Q: What chemical problem does this site on a bacterial ester cyclase pose for a minibinder?

A: Its helices and loops mix greasy methionine, leucine and isoleucine side chains with acidic groups and exposed backbone. A binder has to cover nonpolar surface without stranding polar atoms away from water or a partner. Every structure and change in binding discussed here is predicted, not measured.

Q: The target sequence is: MLRANVKTSTSANGNIMRRFVDEVINSKCLEVIDEIVHPDYVYRTPEQELHGRQALKALFTTFHTAFPDLNVRIDELISTDDKVVLLFTLTGTHQTEFMGIPATGKPVNINGMLRSRFDAGQIIEEWELLDQLSMLQQLDIVPVN

The starting binder is: MSRKEKTLKAFRELLARATYPNAIATLKGSIKKAEGMDENDPANNMNFAFFEVVIRHLQPSMQ

Each step edits the best design so far, called the reference. How would binding shift if the binder took on Y20S?

A: It would probably stay about the same, so the reference stands. In a binder loop, Y20 hydrogen-bonds to target D140 and lies against I141 and P143, whereas serine only grazes D140. Binder N22 also trades its hydrogen bonds with D140 for one to the target's L139 backbone. The ring appears dispensable.

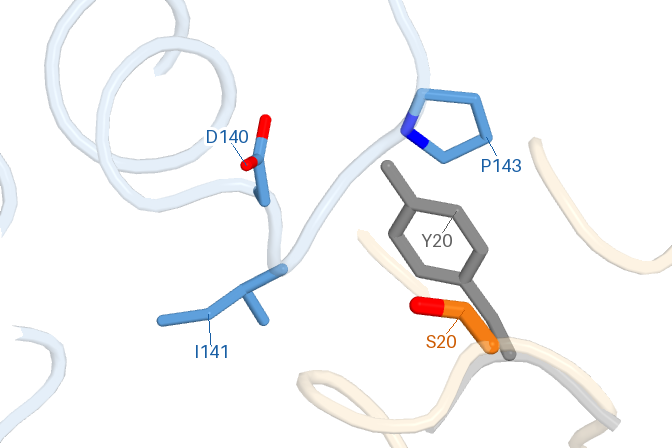
Y20S beside target D140, I141 and P143, with the old side chain gray, the new one orange and target residues blue. In every panel, a dashed line is a polar contact in that particular model; the text follows the consensus of the predictions, so the two can differ.

Q: Up, down or flat: how does A23S affect binding?

A: Sharply down, by prediction, and it is dropped. Binder A23, in helix 2, just brushes target I141. Serine hydrogen-bonds to that residue's backbone, but other contacts rearrange, and the backbone bond between binder S30 and target G100 disappears. The new bond may come at the expense of the wider fit.

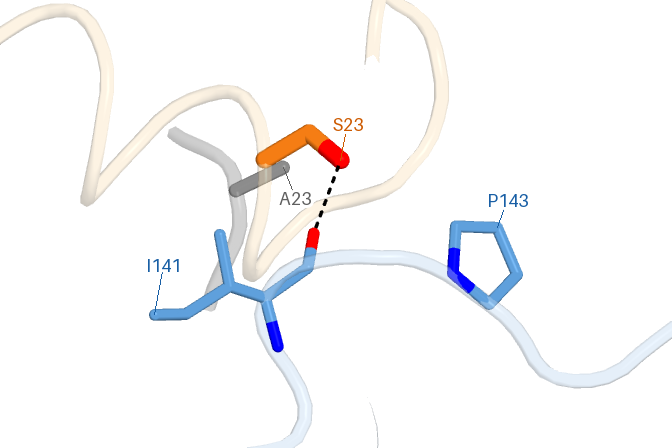
A23S with target I141 and P143.

Q: Is A25L affinity-enhancing, affinity-reducing or neutral?

A: Affinity-reducing in the prediction, so alanine stays. Either side chain at this helix 2 position hardly reaches target P102, and the contacts do not explain the loss.

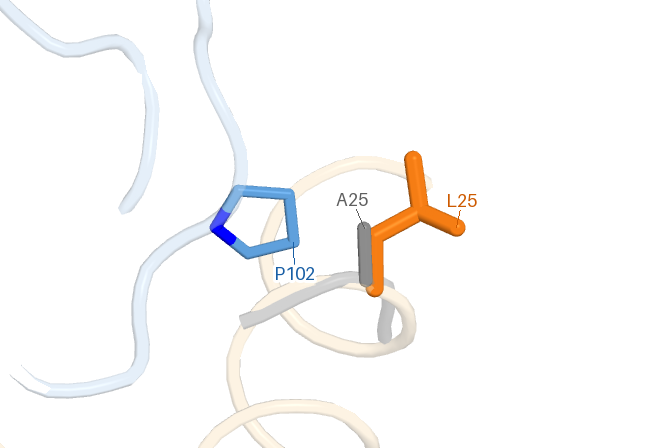
A25L with target P102.

Q: G29D with V54A would impair recognition of the target. True?

A: True, severely so in the prediction, and neither is kept. In the reference, G29 in helix 2 skims target G100, and V54 in helix 3 skims target L136. The variant cannot be placed reliably. An added acid near an acidic loop or a smaller nonpolar side chain could be responsible.

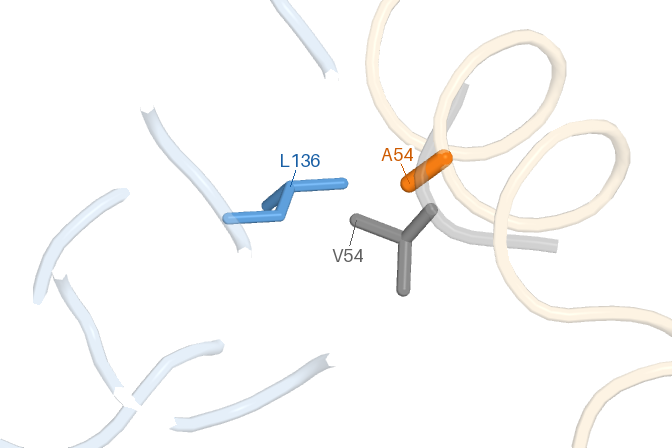
V54A near target L136, with the variant laid onto the earlier design's pose.

Q: Will the target be bound less tightly after Y20E and K33Q?

A: Yes, much less tightly, as computed, and both are discarded. The variant has no dependable pose. The edits remove the binder's Y20 ring and the salt bridge from K33, in helix 2, to target E97. Since serine is tolerated at 20, the likelier causes are an acid beside target D140, the missing bridge, or both.

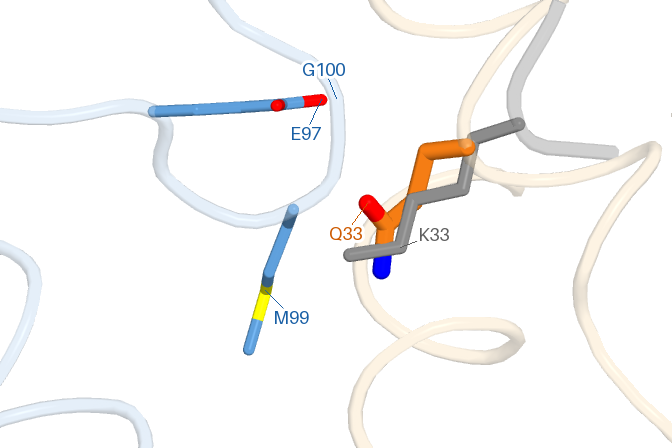
K33Q with target E97, M99 and G100.

Q: Does the variant with F11M and G29F bind less well than the reference?

A: No, it is predicted to bind better and becomes the reference. Binder position 11, in helix 1, makes no lasting target contact either way. At 29, where glycine offers almost nothing, phenylalanine rests against target E97, G100 and P102, while neighboring binder S30 changes how it hydrogen-bonds to G100. Covering that loop plausibly helps, though the two edits are not separated.

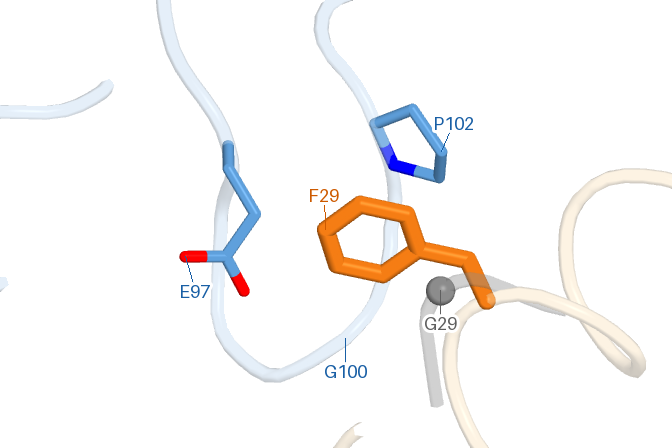
G29F with target E97, G100 and P102.

Q: How would binding shift with A49K and H57T?

A: It would likely weaken greatly, so the reference holds. Both sit in binder helix 3, where A49 lies against target E47 and Q48, and H57 hydrogen-bonds to target Q132 and touches L133 and L136. No trustworthy pose emerges for the variant, so crowding by lysine and a poor fit for threonine are only conjectures.

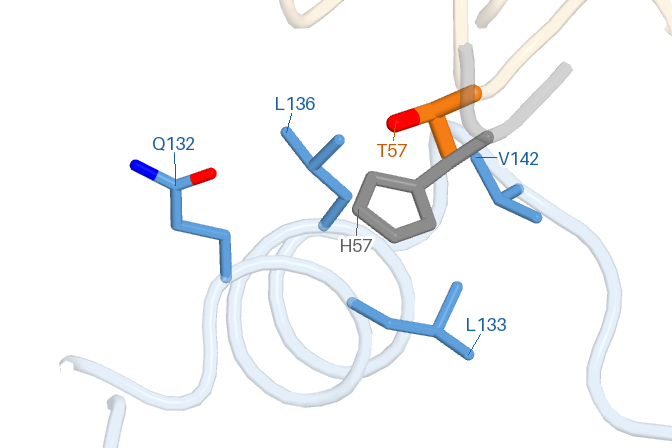
H57T with target Q132, L133, L136 and V142.

Q: Up, down or flat for A16P with N47Q?

A: Up, by prediction, and both are carried forward. Binder position 16, in helix 1, has no stable target contact. In helix 3, Q47 keeps asparagine's packing and backbone hydrogen bond with target M99. Farther off, binder Y20, N22 and A23 gain contacts with target V142, L139 and I141 respectively, while hydrogen bonds to D140 are lost. The binder may settle better, through either edit.

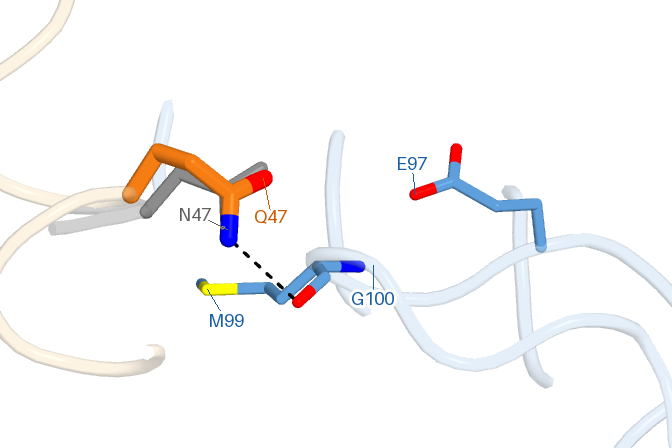
N47Q with target E97, M99 and G100.

Q: How would you classify Y20N with N22L: enhancing, reducing or neutral?

A: Strongly affinity-reducing, as modelled, and the pair is dropped. Binder N20 exchanges the ring's packing for a hydrogen bond to the target's D140 backbone. L22, in helix 2, touches target T104, D140 and I141, but cannot make asparagine's bond to the L139 backbone. Binder A23, F29 and L58 also lose contacts, suggesting a disturbance that spreads beyond the edits.

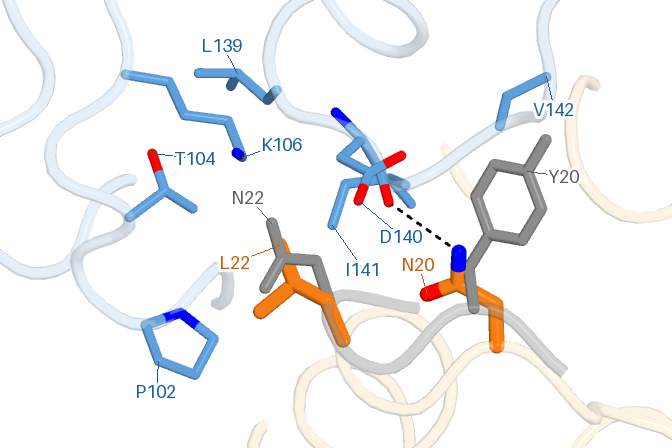
N22L and Y20N among target residues including T104, L139, D140, I141 and V142.

Q: Q47N with A49D would impair recognition. True?

A: True, predicted recognition suffers, so Q47 and A49 remain. Binder N47 still bonds to the target's M99 backbone. D49 keeps alanine's contact with target Q48 but loses E47, as might happen if the two acids repel. The reversal at 47 may contribute too.

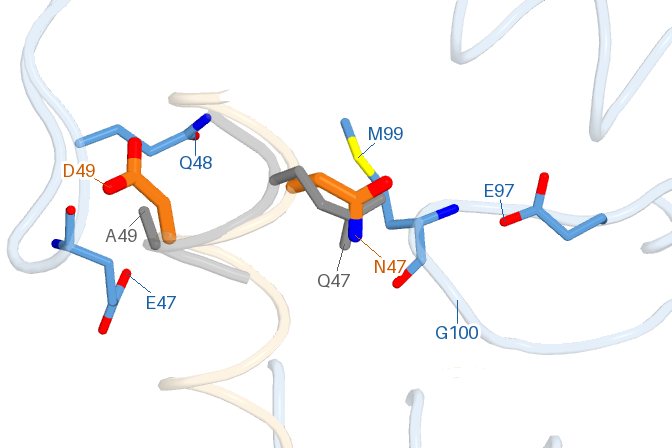
Q47N and A49D with target E47, Q48, E97, M99 and G100.

Q: Will the target be held less tightly after R17K?

A: No, about equally tightly in the prediction, and the reference is unchanged. This helix 1 edit preserves the positive charge, and neither side chain steadily contacts the target.

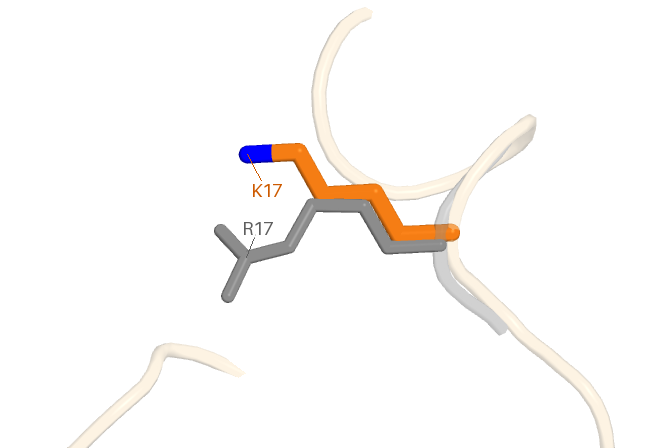
R17K, with no target residue near enough to draw.

Q: Does the variant with F50L and L58E bind less well than the reference?

A: Yes, far less well, as computed, and it is set aside. In binder helix 3, F50 nestles among target F98, M99, I101 and M135. Leucine reaches L136 but gives up F98 and M135. Binder L58 covers target I141 and V142, whereas glutamate retains only V142. A less filled hydrophobic patch and a charge against greasy surface could each be costly.

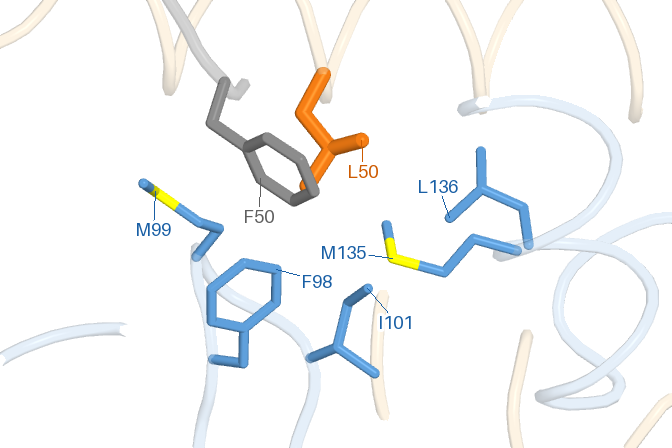
F50L with target F98, M99, I101, M135 and L136.

Q: How would binding shift if the binder took on P60K?

A: It would probably strengthen, and this becomes the reference. Neither residue holds a steady contact with the target, so the contacts offer no explanation. Replacing proline may stabilize the end of helix 3, or positive charge may suit the acidic site.

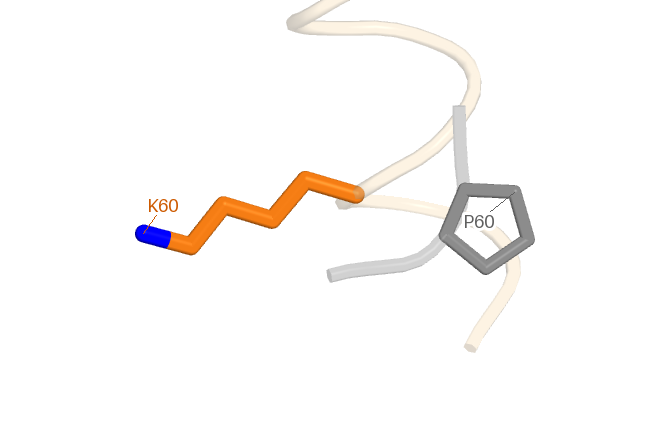
P60K, with no target residue close enough to show.

Q: Up, down or flat for F29S with M46P?

A: Roughly flat, by prediction, so neither is adopted. Binder S29 loses the ring's contact with target E97, but still touches P102 and hydrogen-bonds to the G100 backbone. In helix 3, M46 meets target Q48, L50 and M99, and proline keeps only L50. The new bond may offset lost packing, or one edit may mask the other.

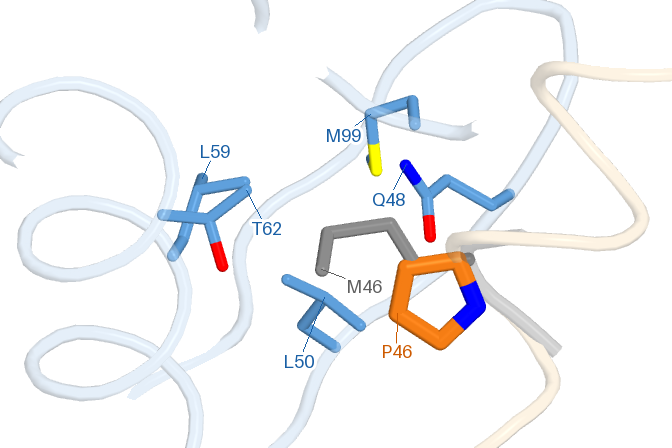
M46P with target Q48, L50, L59, T62 and M99.

Q: Is T26R affinity-enhancing, affinity-reducing or neutral?

A: It is predicted to be heavily affinity-reducing, and threonine stays. T26, in binder helix 2, sits against target I101. Arginine touches more of the target and hydrogen-bonds to its backbone at P102, A103 and L139. However, binder N22 loses its own bond to L139, and binder F50 loses target M135. The long, charged side chain may displace better interactions and be costly to strip of water.

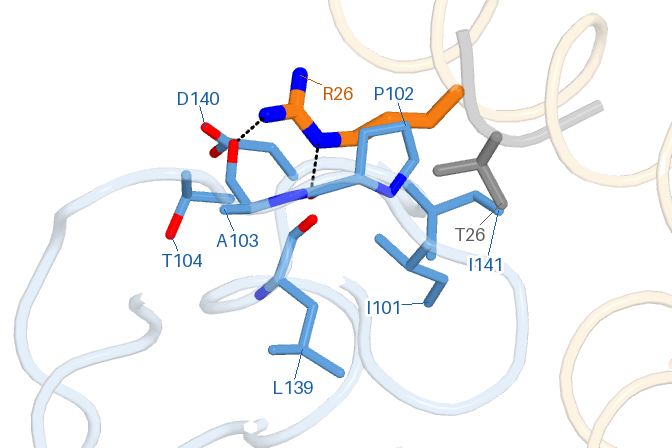
T26R among target residues including I101, P102, A103 and L139.

Q: N45H with Q47A would impair recognition. True?

A: True, recognition is expected to weaken, and both are dropped. Binder N45 only grazes target Q48, and histidine makes no steady contact. Alanine at 47 loses the hydrogen bond and most of the packing with target M99, while binder M46 loses Q48. The missing bond seems the likelier cause, though it is not isolated.

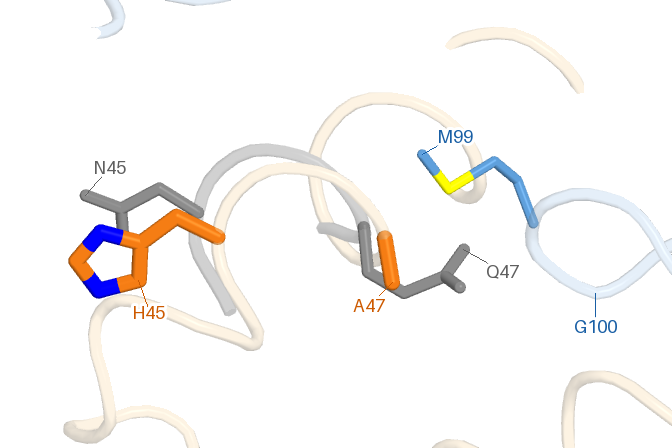
Q47A and N45H with target M99 and G100.

Q: Will the target be bound less tightly after N45T and H57S?

A: No, about as tightly, as modelled, and the reference stays. Binder T45 merely brushes target Q48 and E49. Serine at 57 gives up most of histidine's packing against target L133 and L136. Binder R56 loses its bond to target Q132, while binder M46 gains target T62. Histidine thus seems inessential, which casts suspicion on A49K in the earlier pair, although threonine and serine can behave differently.

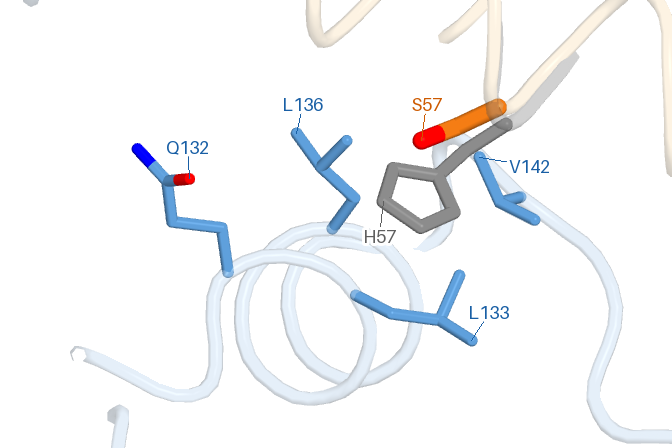
H57S with target Q132, L133, L136 and V142.

Q: Which design comes out best overall?

A: The one carrying F11M, A16P, G29F, N47Q and P60K. It is predicted to bind far better than the start, and its interface is modelled with confidence.

Its sequence is: MSRKEKTLKAMRELLPRATYPNAIATLKFSIKKAEGMDENDPANNMQFAFFEVVIRHLQKSMQ

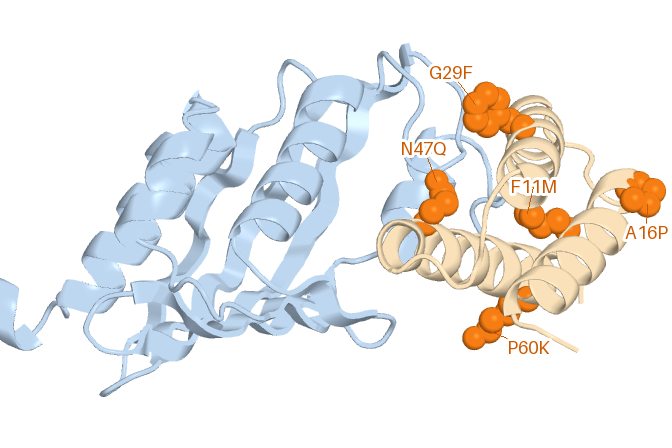
The whole final complex, with the target pale blue, the binder pale orange and side chains that differ from the start as orange spheres.

Q: What does this target want from a binder?

A: The predictions favor a nonpolar face on helix 3, with aromatic F50 against target F98, M99, I101 and M135, V54 against L136, and L58 against I141 and V142. Around it, they favor neutral hydrogen-bonding groups that meet the target's backbone: binder N22 to L139, S30 to G100 and Q47 to M99. Positive K33 and R56 on the binder pair with target E97 and E47. Binder F29 covers the target loop around G100, though serine serves about as well when paired with M46P. The binder's rings at 20 and 57 appear replaceable by serine.

The predictions also favor keeping binder A23, A25 and T26, where serine, leucine and arginine respectively do harm. With less certainty, because those edits come in pairs, they argue against acids at binder positions 20, 29 and 58, either charge at 49, leucine at 22, and smaller side chains at 47, 50 and 54. Extra contacts are no guarantee of better predicted binding, particularly when they displace existing ones.